Sequence changes in a nanobody against an ArsR/SmtB family transcription factor

The target is an ArsR/SmtB family transcription factor from the Terrabacteria group, and the sequence shown may be only one domain of it. Proteins of this family are typically small DNA-binding repressors, many of them responsive to metal ions. The binder is a nanobody of 113 residues. Every verdict on binding in this text derives from a predicted interface, and the structures are computed as well; nothing here is measured.

Target sequence: MALAVRLKALADPTRLQLLAYLLAQPNQEACTCDLAPIVKLSEPTVSHHLKKLETSGILTKERHGMSVHYRVVPEAIHAIARTLDAGTLDLSGVL

Starting nanobody sequence: EVQLVESGGGVVQPGGSLRLSCVASRILGILSVTAWYRQTPGNQRDWLATITGLGYTGYADSVKGRFTVSRDNAKNTVYLQMNSLRPEDTALYYCRDEIRDYWGQGTLVTVSS

Co-folded model of the target and the binder:
């Protein structure tokens, strides 16, 4: 159940790009203001994408004073990787 | 299983440069996340730098401007270029697969006159 929800949240080019950027940042964290330029979208549009990732459990939302930050939940990423690494979804060799 | 092998460590004078390599046993895809850490005796491993398959990078303040992380997809290798080395950079350096939570064995860097 949790895997399918998280995979559905990741099935979007913008959300994959946001996740990849966050994973490279200190503490795997950034504010919406830093994220919007990365994907070249408005802050409300990016907030929509971040909310989908947060609802799925991939990100947590944190208020830092007047700004809102999102942080990667490492355990969620590790769980997805362990499940997919069982050798059932190697798409690199199928195409 | 993913395996990571670090190399390129050694002894260098202060102000010198080294390039570390991290070779992965599996192809590094566009969603891969590889990070460099270092550890001194009695301390936790400190995060230094990260690079993703999409090319995003991040650096700890202590190394920003001196260290550069890069990748070579043809060689399935991530590099850490270390410039302007100081004695406090002496440590065991590790690469880590941040997605699978897997570590290499480490390569020793010693900065001394």
């Amino acid at each position: 159940m949790a895997l399918a929800v998280r995979l559905k949240a990741l099935a979007d080019p913008t959300r994959l790009q946001l996740l990849a950027y966050l994973l490279a940042q200190p503490n795997q964290e950034a504010c919406t203001c830093d994220l919007a330029p990365i994907v070249k979208l408005s802050e409300p549009t990016v907030s929509h994408h971040l909310k989908k990732l947060e609802t799925s459990g991939i990100l947590t939302k944190e208020r830092h004073g007047m700004s809102v930050h999102y942080r990667v939940v490492p355990e969620a990423i590790h769980a997805i990787a362990r499940t997919l690494d069982a050798g059932t979804l190697d798409l690199s060799g199928v195409l | 299983e993913v395996q990571l092998v670090e190399s390129g460590g050694g002894v260098v004078q202060p102000g010198g440069s080294l390039r570390l390599s991290c070779v992965a046993s599996r192809i590094l895809g566009i969603l891969s996340v590889t990070a460099w850490y270092r550890q001194t005796p009695g301390n936790q491993r400190d995060w230094l730098a990260t690079i993703t398959g999409l090319g995003y990078t991040g650096y700890a303040d202590s190394v920003k401007g001196r260290f550069t992380v890069s990748r070579d997809n043809a060689k399935n290798t991530v590099y850490l270029q270390m410039n302007s080395l100081r004695p406090e950079d002496t440590a065991l350096y590790y690469c880590r697969d941040e997605i699978r939570d897997y570590w290499g064995q480490g390569t020793l860097v010693t900065v001394s006159s």

Both chains are numbered sequentially as shown, so the nanobody positions do not follow an antibody numbering scheme. The site on the target is mostly helical. One part is formed by L16, Q17, L19, A20, Y21, L23 and A24, with I38 nearby and the loop residues Q25 and P26 at its edge. The other part is formed by I77, H78, A81 and D85. The surface is therefore largely hydrophobic, with small alanines between larger side chains and an acidic residue, D85, on one side.

In the starting model, CDR2 of the nanobody covers the first part: T50 and T52 lie against target A24, L54 against A20, and Y56 against Q17, A20, Y21 and I38. V33 in CDR1 contacts target L23, and the framework residue W47 contacts P26. In CDR3, I99 rests on target I77, D101 on H78, and R100 forms a salt bridge with D85, as does R26 from CDR1.

The first mutant joins a CDR2 mutation to a CDR3 mutation, Y56F + D101R. In our computational screen, it is predicted to strengthen binding. F56 keeps its contacts with target A20, Y21 and I38 but loses the one with Q17, while R101 still contacts H78 and adds a salt bridge with E75. An aromatic ring without a hydroxyl plausibly suits the hydrophobic patch, and a positive charge suits E75, but the two contributions are not separated. Both mutations are carried forward.

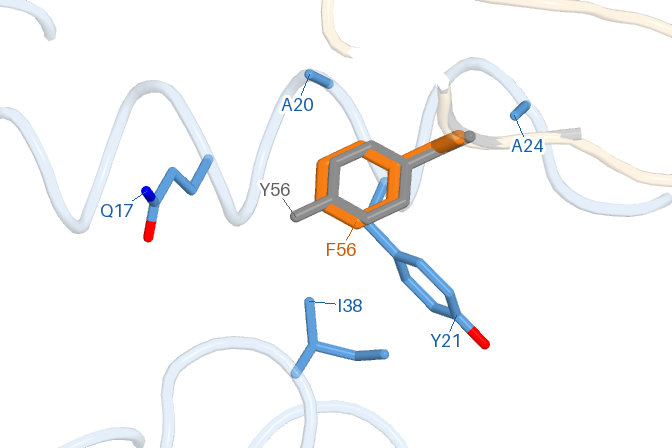
Close-up of Y56F, with the old side chain in gray, the new one in orange and target residues Q17, A20, Y21, A24 and I38 in blue. The close-ups each come from a single predicted structure, whose polar contacts are dashed; the text goes by what most predictions agree on, which may be fewer bonds.

The next mutant changes the CDR3 residue E98 to histidine. The effect of E98H on predicted binding, judged against the best design so far, is a reduction. E98 has no steady contact with the target in the current model, and H98 only grazes target Q28. T52 also gains a contact with L23, so the contacts do not explain the loss. E98 is kept.

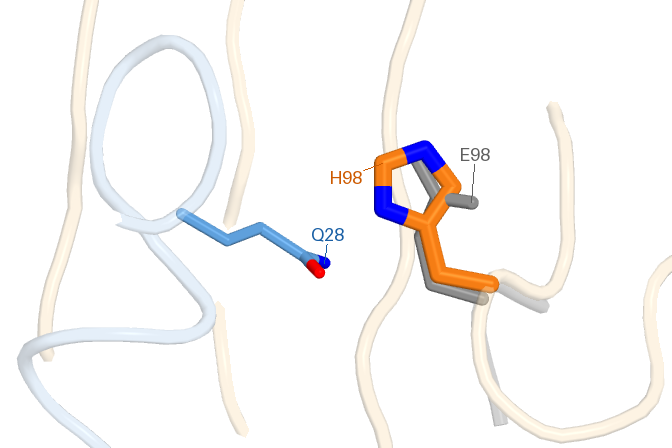
Close-up of E98H, with target residue Q28.

T50, in CDR2, sits against target A24. Once T50F is made, the modelled interaction with the target is severely undermined. No reliable placement of F50 is available, so its new contacts cannot be described. A likely reason is size: phenylalanine is much bulkier than threonine and may not fit where the smaller side chain does. T50 stays.

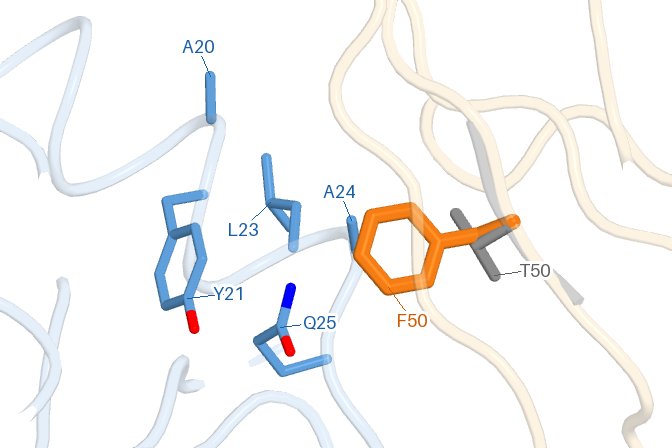
Close-up of T50F, laid onto the earlier design's pose, with target residues A20, Y21, L23, A24 and Q25.

The mutant V33A + E98H pairs a CDR1 mutation with the CDR3 mutation already seen. In prediction it behaves as a badly compromised binder. V33 contacts target L23 beforehand, whereas the model places neither new side chain with confidence. Alanine offers less hydrophobic surface to L23, which may add to the cost of E98H, but this pair alone cannot apportion the loss. Neither mutation is kept.

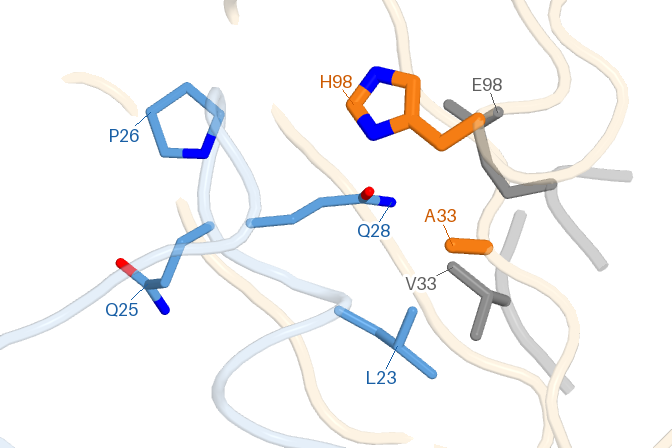
Close-up of V33A and E98H, with target residues L23, Q25, P26 and Q28.

Two neighbouring CDR3 residues change in I99V + R100S. In our computational screen, this mutant is predicted to weaken binding by a large margin. V99 retains both the contact with target I77 and the backbone hydrogen bond to H78. R100 lies lightly against H78 and D85, and S100 touches only H78. Serine lacks the positive charge that can attract D85, which may matter here, though the pair does not isolate it. The best design so far is unchanged.

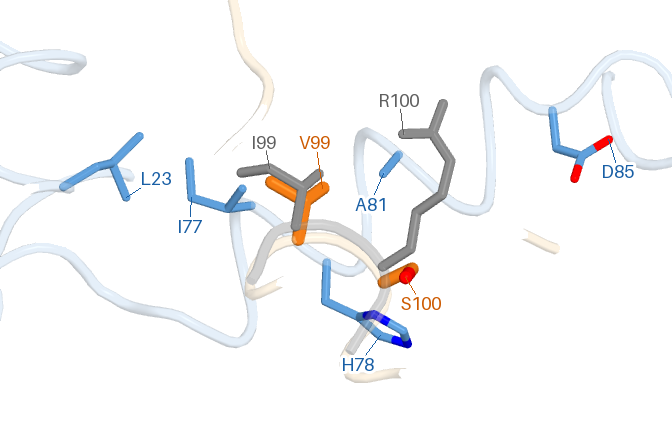
Close-up of I99V and R100S, with target residues L23, I77, H78, A81 and D85.

The mutant E98H + I99V combines two mutations at adjacent CDR3 positions. Its effect on predicted binding, judged against the best design so far, is a large reduction. Beforehand, E98 has no steady contact and I99 rests on target I77; afterwards neither side chain is confidently placed. E98H also lowers the prediction on its own, but the contacts do not show why the pair falls so far. Both original residues remain.

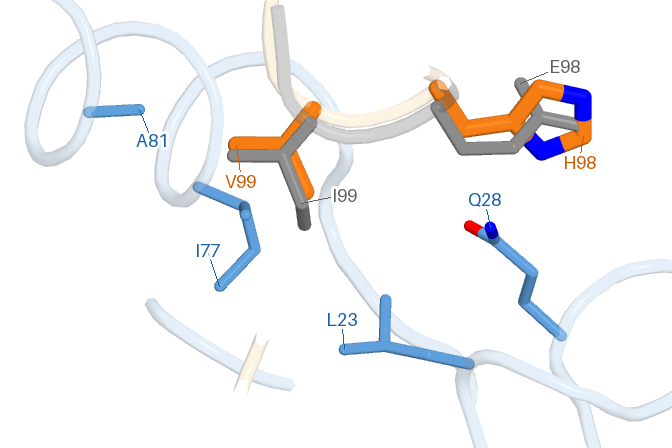
Close-up of E98H and I99V, with target residues L23, Q28, I77 and A81.

E98H appears again in E98H + R100S, also within CDR3. Once these mutations are made, the modelled interaction with the target is heavily undermined. The light contact of R100 with target H78 and D85 has no dependable replacement, since the new pose is uncertain at both positions. The pair replaces an acidic and a basic residue together, so the loss cannot be assigned to either. The design reverts to E98 and R100.

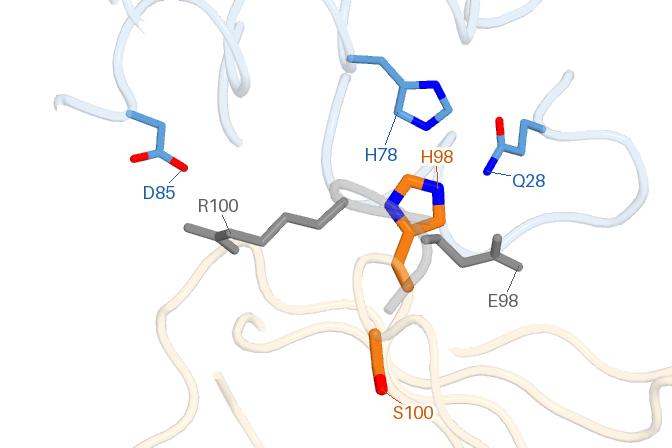
Close-up of E98H and R100S, with target residues Q28, H78 and D85.

The CDR3 mutation I99V is now made alone. The mutant behaves in prediction as a binder equivalent to the best design so far. V99 still rests on target I77, although the backbone hydrogen bond to H78 is no longer seen. Both side chains are hydrophobic, and valine, though slightly smaller, probably suffices for this contact. I99 is retained. The result also suggests that the large loss with I99V + R100S does not come from I99V by itself.

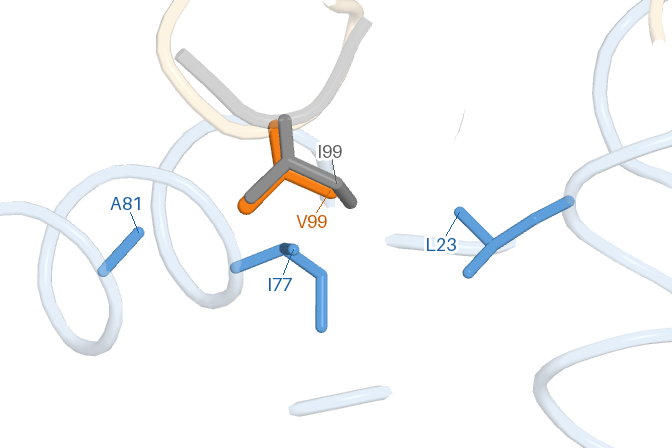
Close-up of I99V, with target residues L23, I77 and A81.

F56, at the centre of CDR2, is then changed to isoleucine. In our computational screen, F56I is predicted to weaken binding by a large margin. F56 covers target A20, Y21 and I38, whereas I56 has no trustworthy pose. Isoleucine is hydrophobic but not aromatic, so hydrophobicity alone is probably not enough at this position. F56 stays.

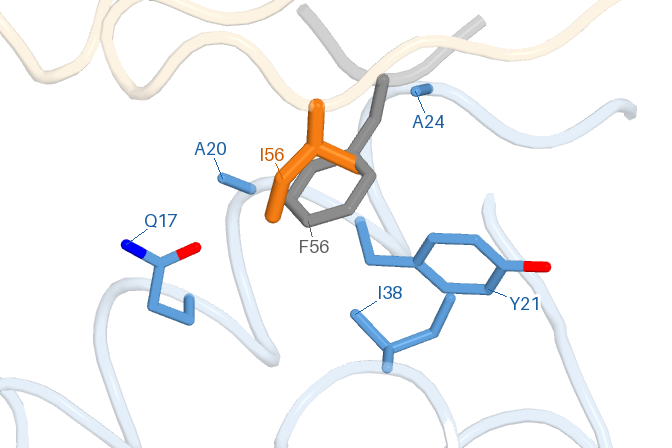
Close-up of F56I, with target residues Q17, A20, Y21, A24 and I38.

The mutant T52S + F56T makes two CDR2 side chains smaller. Its effect on predicted binding, judged against the best design so far, is a large reduction. Before the change, T52 contacts target A20 and A24, and F56 contacts A20, Y21 and I38; afterwards neither position is modelled reliably. Loss of the aromatic ring is a plausible cause, in line with F56I, but the share of T52S remains unknown. Neither mutation is carried forward.

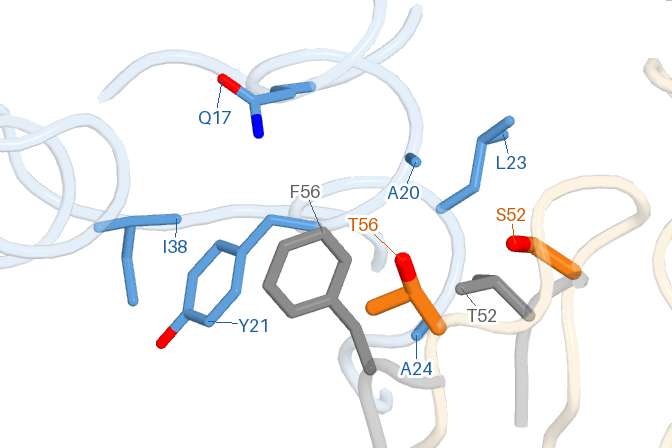
Close-up of T52S and F56T, with target residues Q17, A20, Y21, L23, A24 and I38.

In L54P + R100K, one mutation lies in CDR2 and the other in CDR3. Once they are made, the modelled interaction with the target is strengthened. P54 keeps the contact with target A20, and K100 forms a salt bridge with D85 where R100 makes only light contact. The side chain of T52 also gains a hydrogen bond to the backbone of A20, as well as a contact with L23. The opposite charges of K100 and D85 offer a reasonable explanation, but the pair leaves the credit shared. Both mutations join the best design so far.

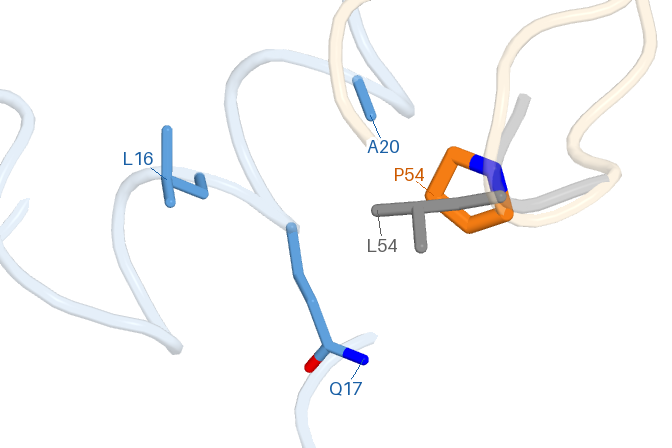
Close-up of L54P, with target residues L16, Q17 and A20.

E98H is tested again in this new background. The mutant behaves in prediction as a compromised binder. As before, E98 has no steady contact with the target and H98 merely brushes Q28. The contacts leave the loss unexplained, but its recurrence shows that it does not depend on the earlier background. E98 is kept.

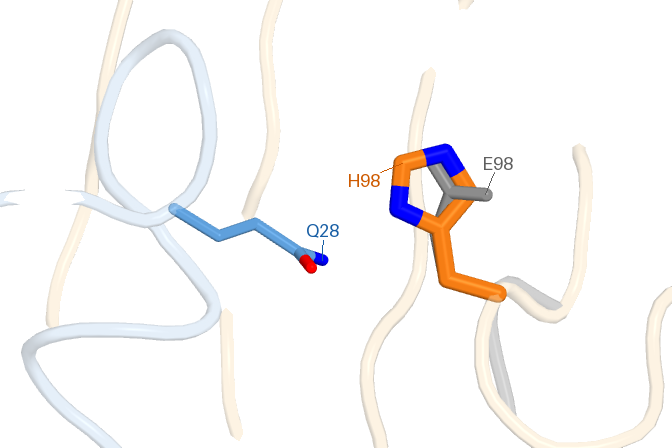
Close-up of E98H in the updated design, with target residue Q28.

I99V is likewise repeated. In our computational screen, it is predicted to leave binding essentially unchanged. V99 rests on target I77 as I99 does, and this time it gains the backbone hydrogen bond to H78. That bond appears or disappears in the two tests of I99V without a visible effect on the prediction. I99 remains.

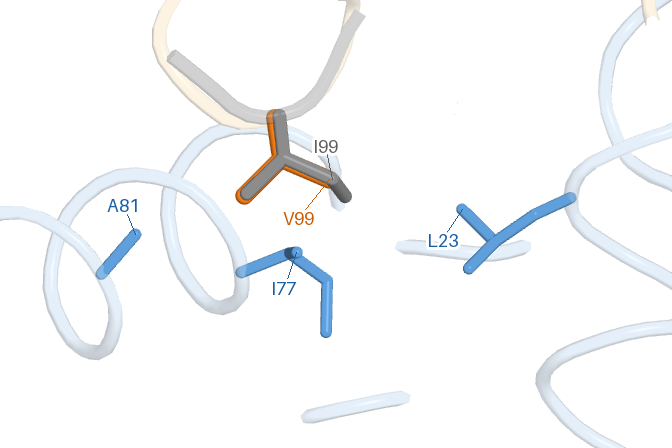
Close-up of I99V in the updated design, with target residues L23, I77 and A81.

The mutant I99V + R101D adds a charge reversal in CDR3. Its effect on predicted binding, judged against the best design so far, is a reduction. D101 still contacts target H78 but loses the salt bridge with E75, as expected between two acidic residues. The K100 salt bridge with D85 and the T57 backbone hydrogen bond to Q25 also disappear, while E98 gains a backbone hydrogen bond to H78. Since I99V alone is neutral in this background, the loss points to R101D. R101 stays.

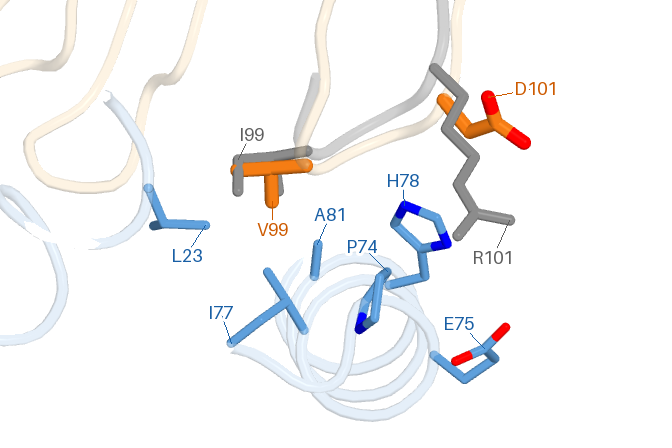
Close-up of I99V and R101D, with target residues L23, P74, E75, I77, H78 and A81.

T50M + R101S changes one residue in CDR2 and one in CDR3. Once both are made, the modelled interaction with the target is severely undermined. T50 contacts target A24 and R101 pairs with E75 beforehand, but the new side chains have no reliable pose. Methionine is larger than threonine and serine is uncharged, so either could contribute. The pair is not carried forward.

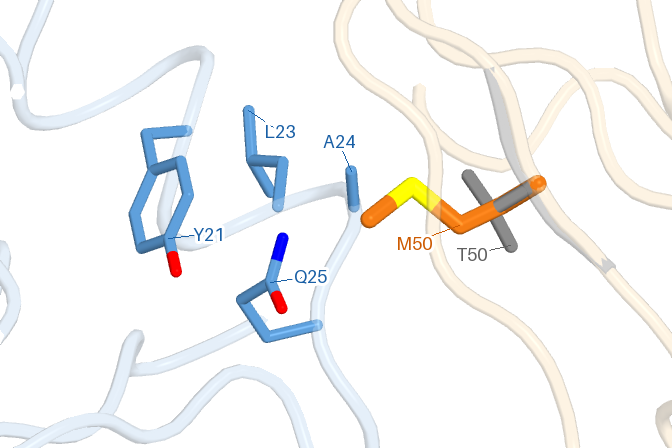
Close-up of T50M, laid onto the earlier design's pose, with target residues Y21, L23, A24 and Q25.

I99 in CDR3 is next changed to tyrosine. The mutant I99Y behaves in prediction as an improved binder. Y99 keeps the contact with target I77 and extends to A81, while L31 in CDR1 gains a contact with A20. The salt bridge between R101 and E75 is lost, yet the prediction still improves. The larger aromatic side chain probably covers more of the hydrophobic surface. I99Y is carried forward.

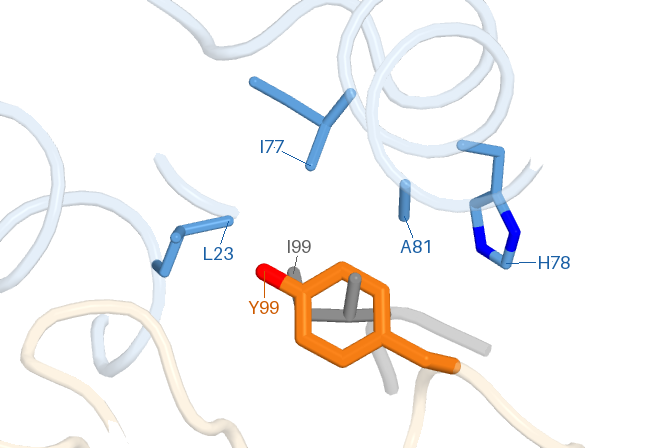
Close-up of I99Y, with target residues L23, I77, H78 and A81.

With Y99 in place, E98H is made once more. In our computational screen, it is predicted to weaken binding by a large margin. E98 now lightly touches target H78, and H98 cannot be placed with confidence. So slight a contact does not account for so large a loss. E98 is retained.

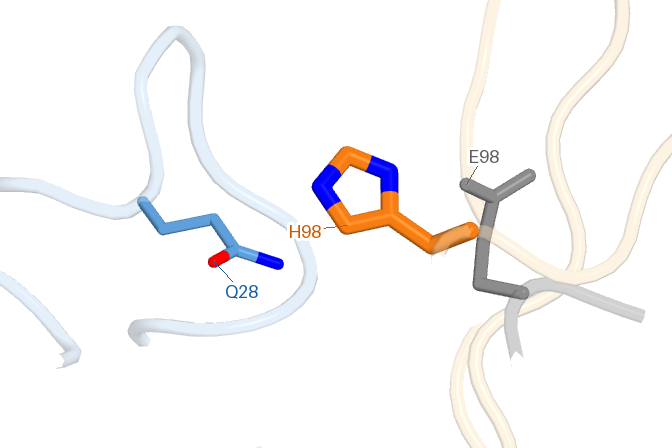
Close-up of E98H in the design carrying Y99, with target residue Q28.

V33A, seen earlier only in a pair, is now made alone in CDR1. Its effect on predicted binding, judged against the best design so far, is a large reduction. V33 contacts target L23, while A33 has no dependable pose. The smaller alanine probably leaves L23 less well covered. V33 stays.

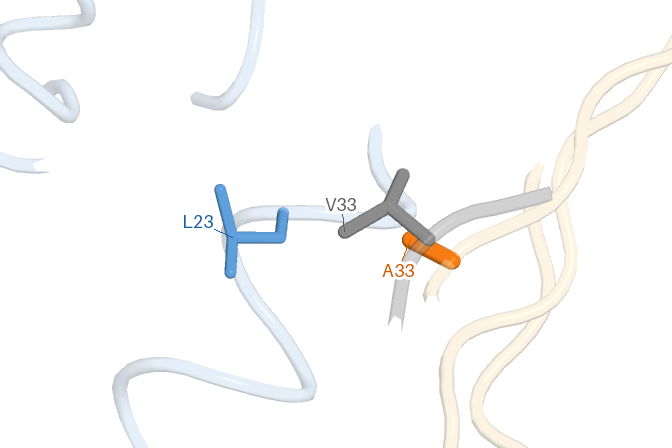
Close-up of V33A, laid onto the earlier design's pose, with target residue L23.

The best design overall therefore carries Y56F, D101R, L54P, R100K and I99Y. It is predicted to bind far better than the starting nanobody, although its modelled interface is only moderately confident.

Sequence of the best design: EVQLVESGGGVVQPGGSLRLSCVASRILGILSVTAWYRQTPGNQRDWLATITGPGFTGYADSVKGRFTVSRDNAKNTVYLQMNSLRPEDTALYYCRDEYKRYWGQGTLVTVSS

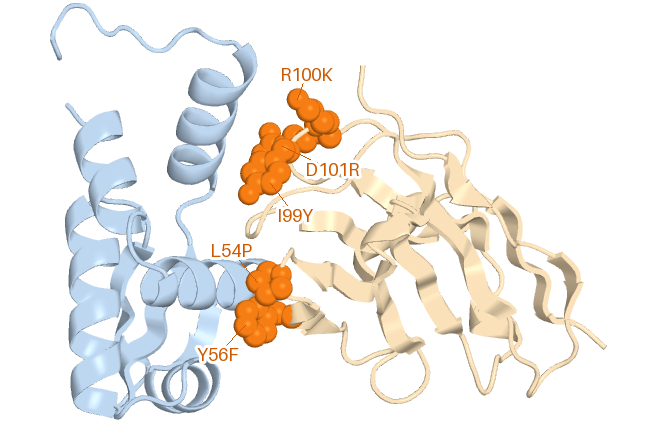
The whole final complex, with the target in pale blue, the binder in pale orange and the side chains that differ from the start as orange spheres.

Taken together, the predictions favor a binder that covers the hydrophobic helical surface closely and places positive charge beside D85. In CDR2, position 56 favors an aromatic residue over target A20, Y21 and I38; isoleucine is costly there, and threonine fails in a pair. Position 50, against A24, favors the modest size of threonine: phenylalanine is costly, and methionine is doubtful because it is tested only with R101S. T52 contacts A20, L23 and A24 and is best kept, although its replacement by serine is never isolated. Proline is acceptable at position 54, but its own benefit is unproven.

In CDR1, V33 should keep its bulk against L23. In CDR3, position 99 favors a hydrophobic side chain on I77, with tyrosine preferred to isoleucine or valine. Lysine at position 100 suits D85, though its benefit is not separated from that of L54P, and serine there appears only in failing pairs. At position 101, arginine is favored over aspartate, even though its salt bridge with E75 is not essential. Histidine at position 98 is best avoided, for reasons that the contacts do not reveal.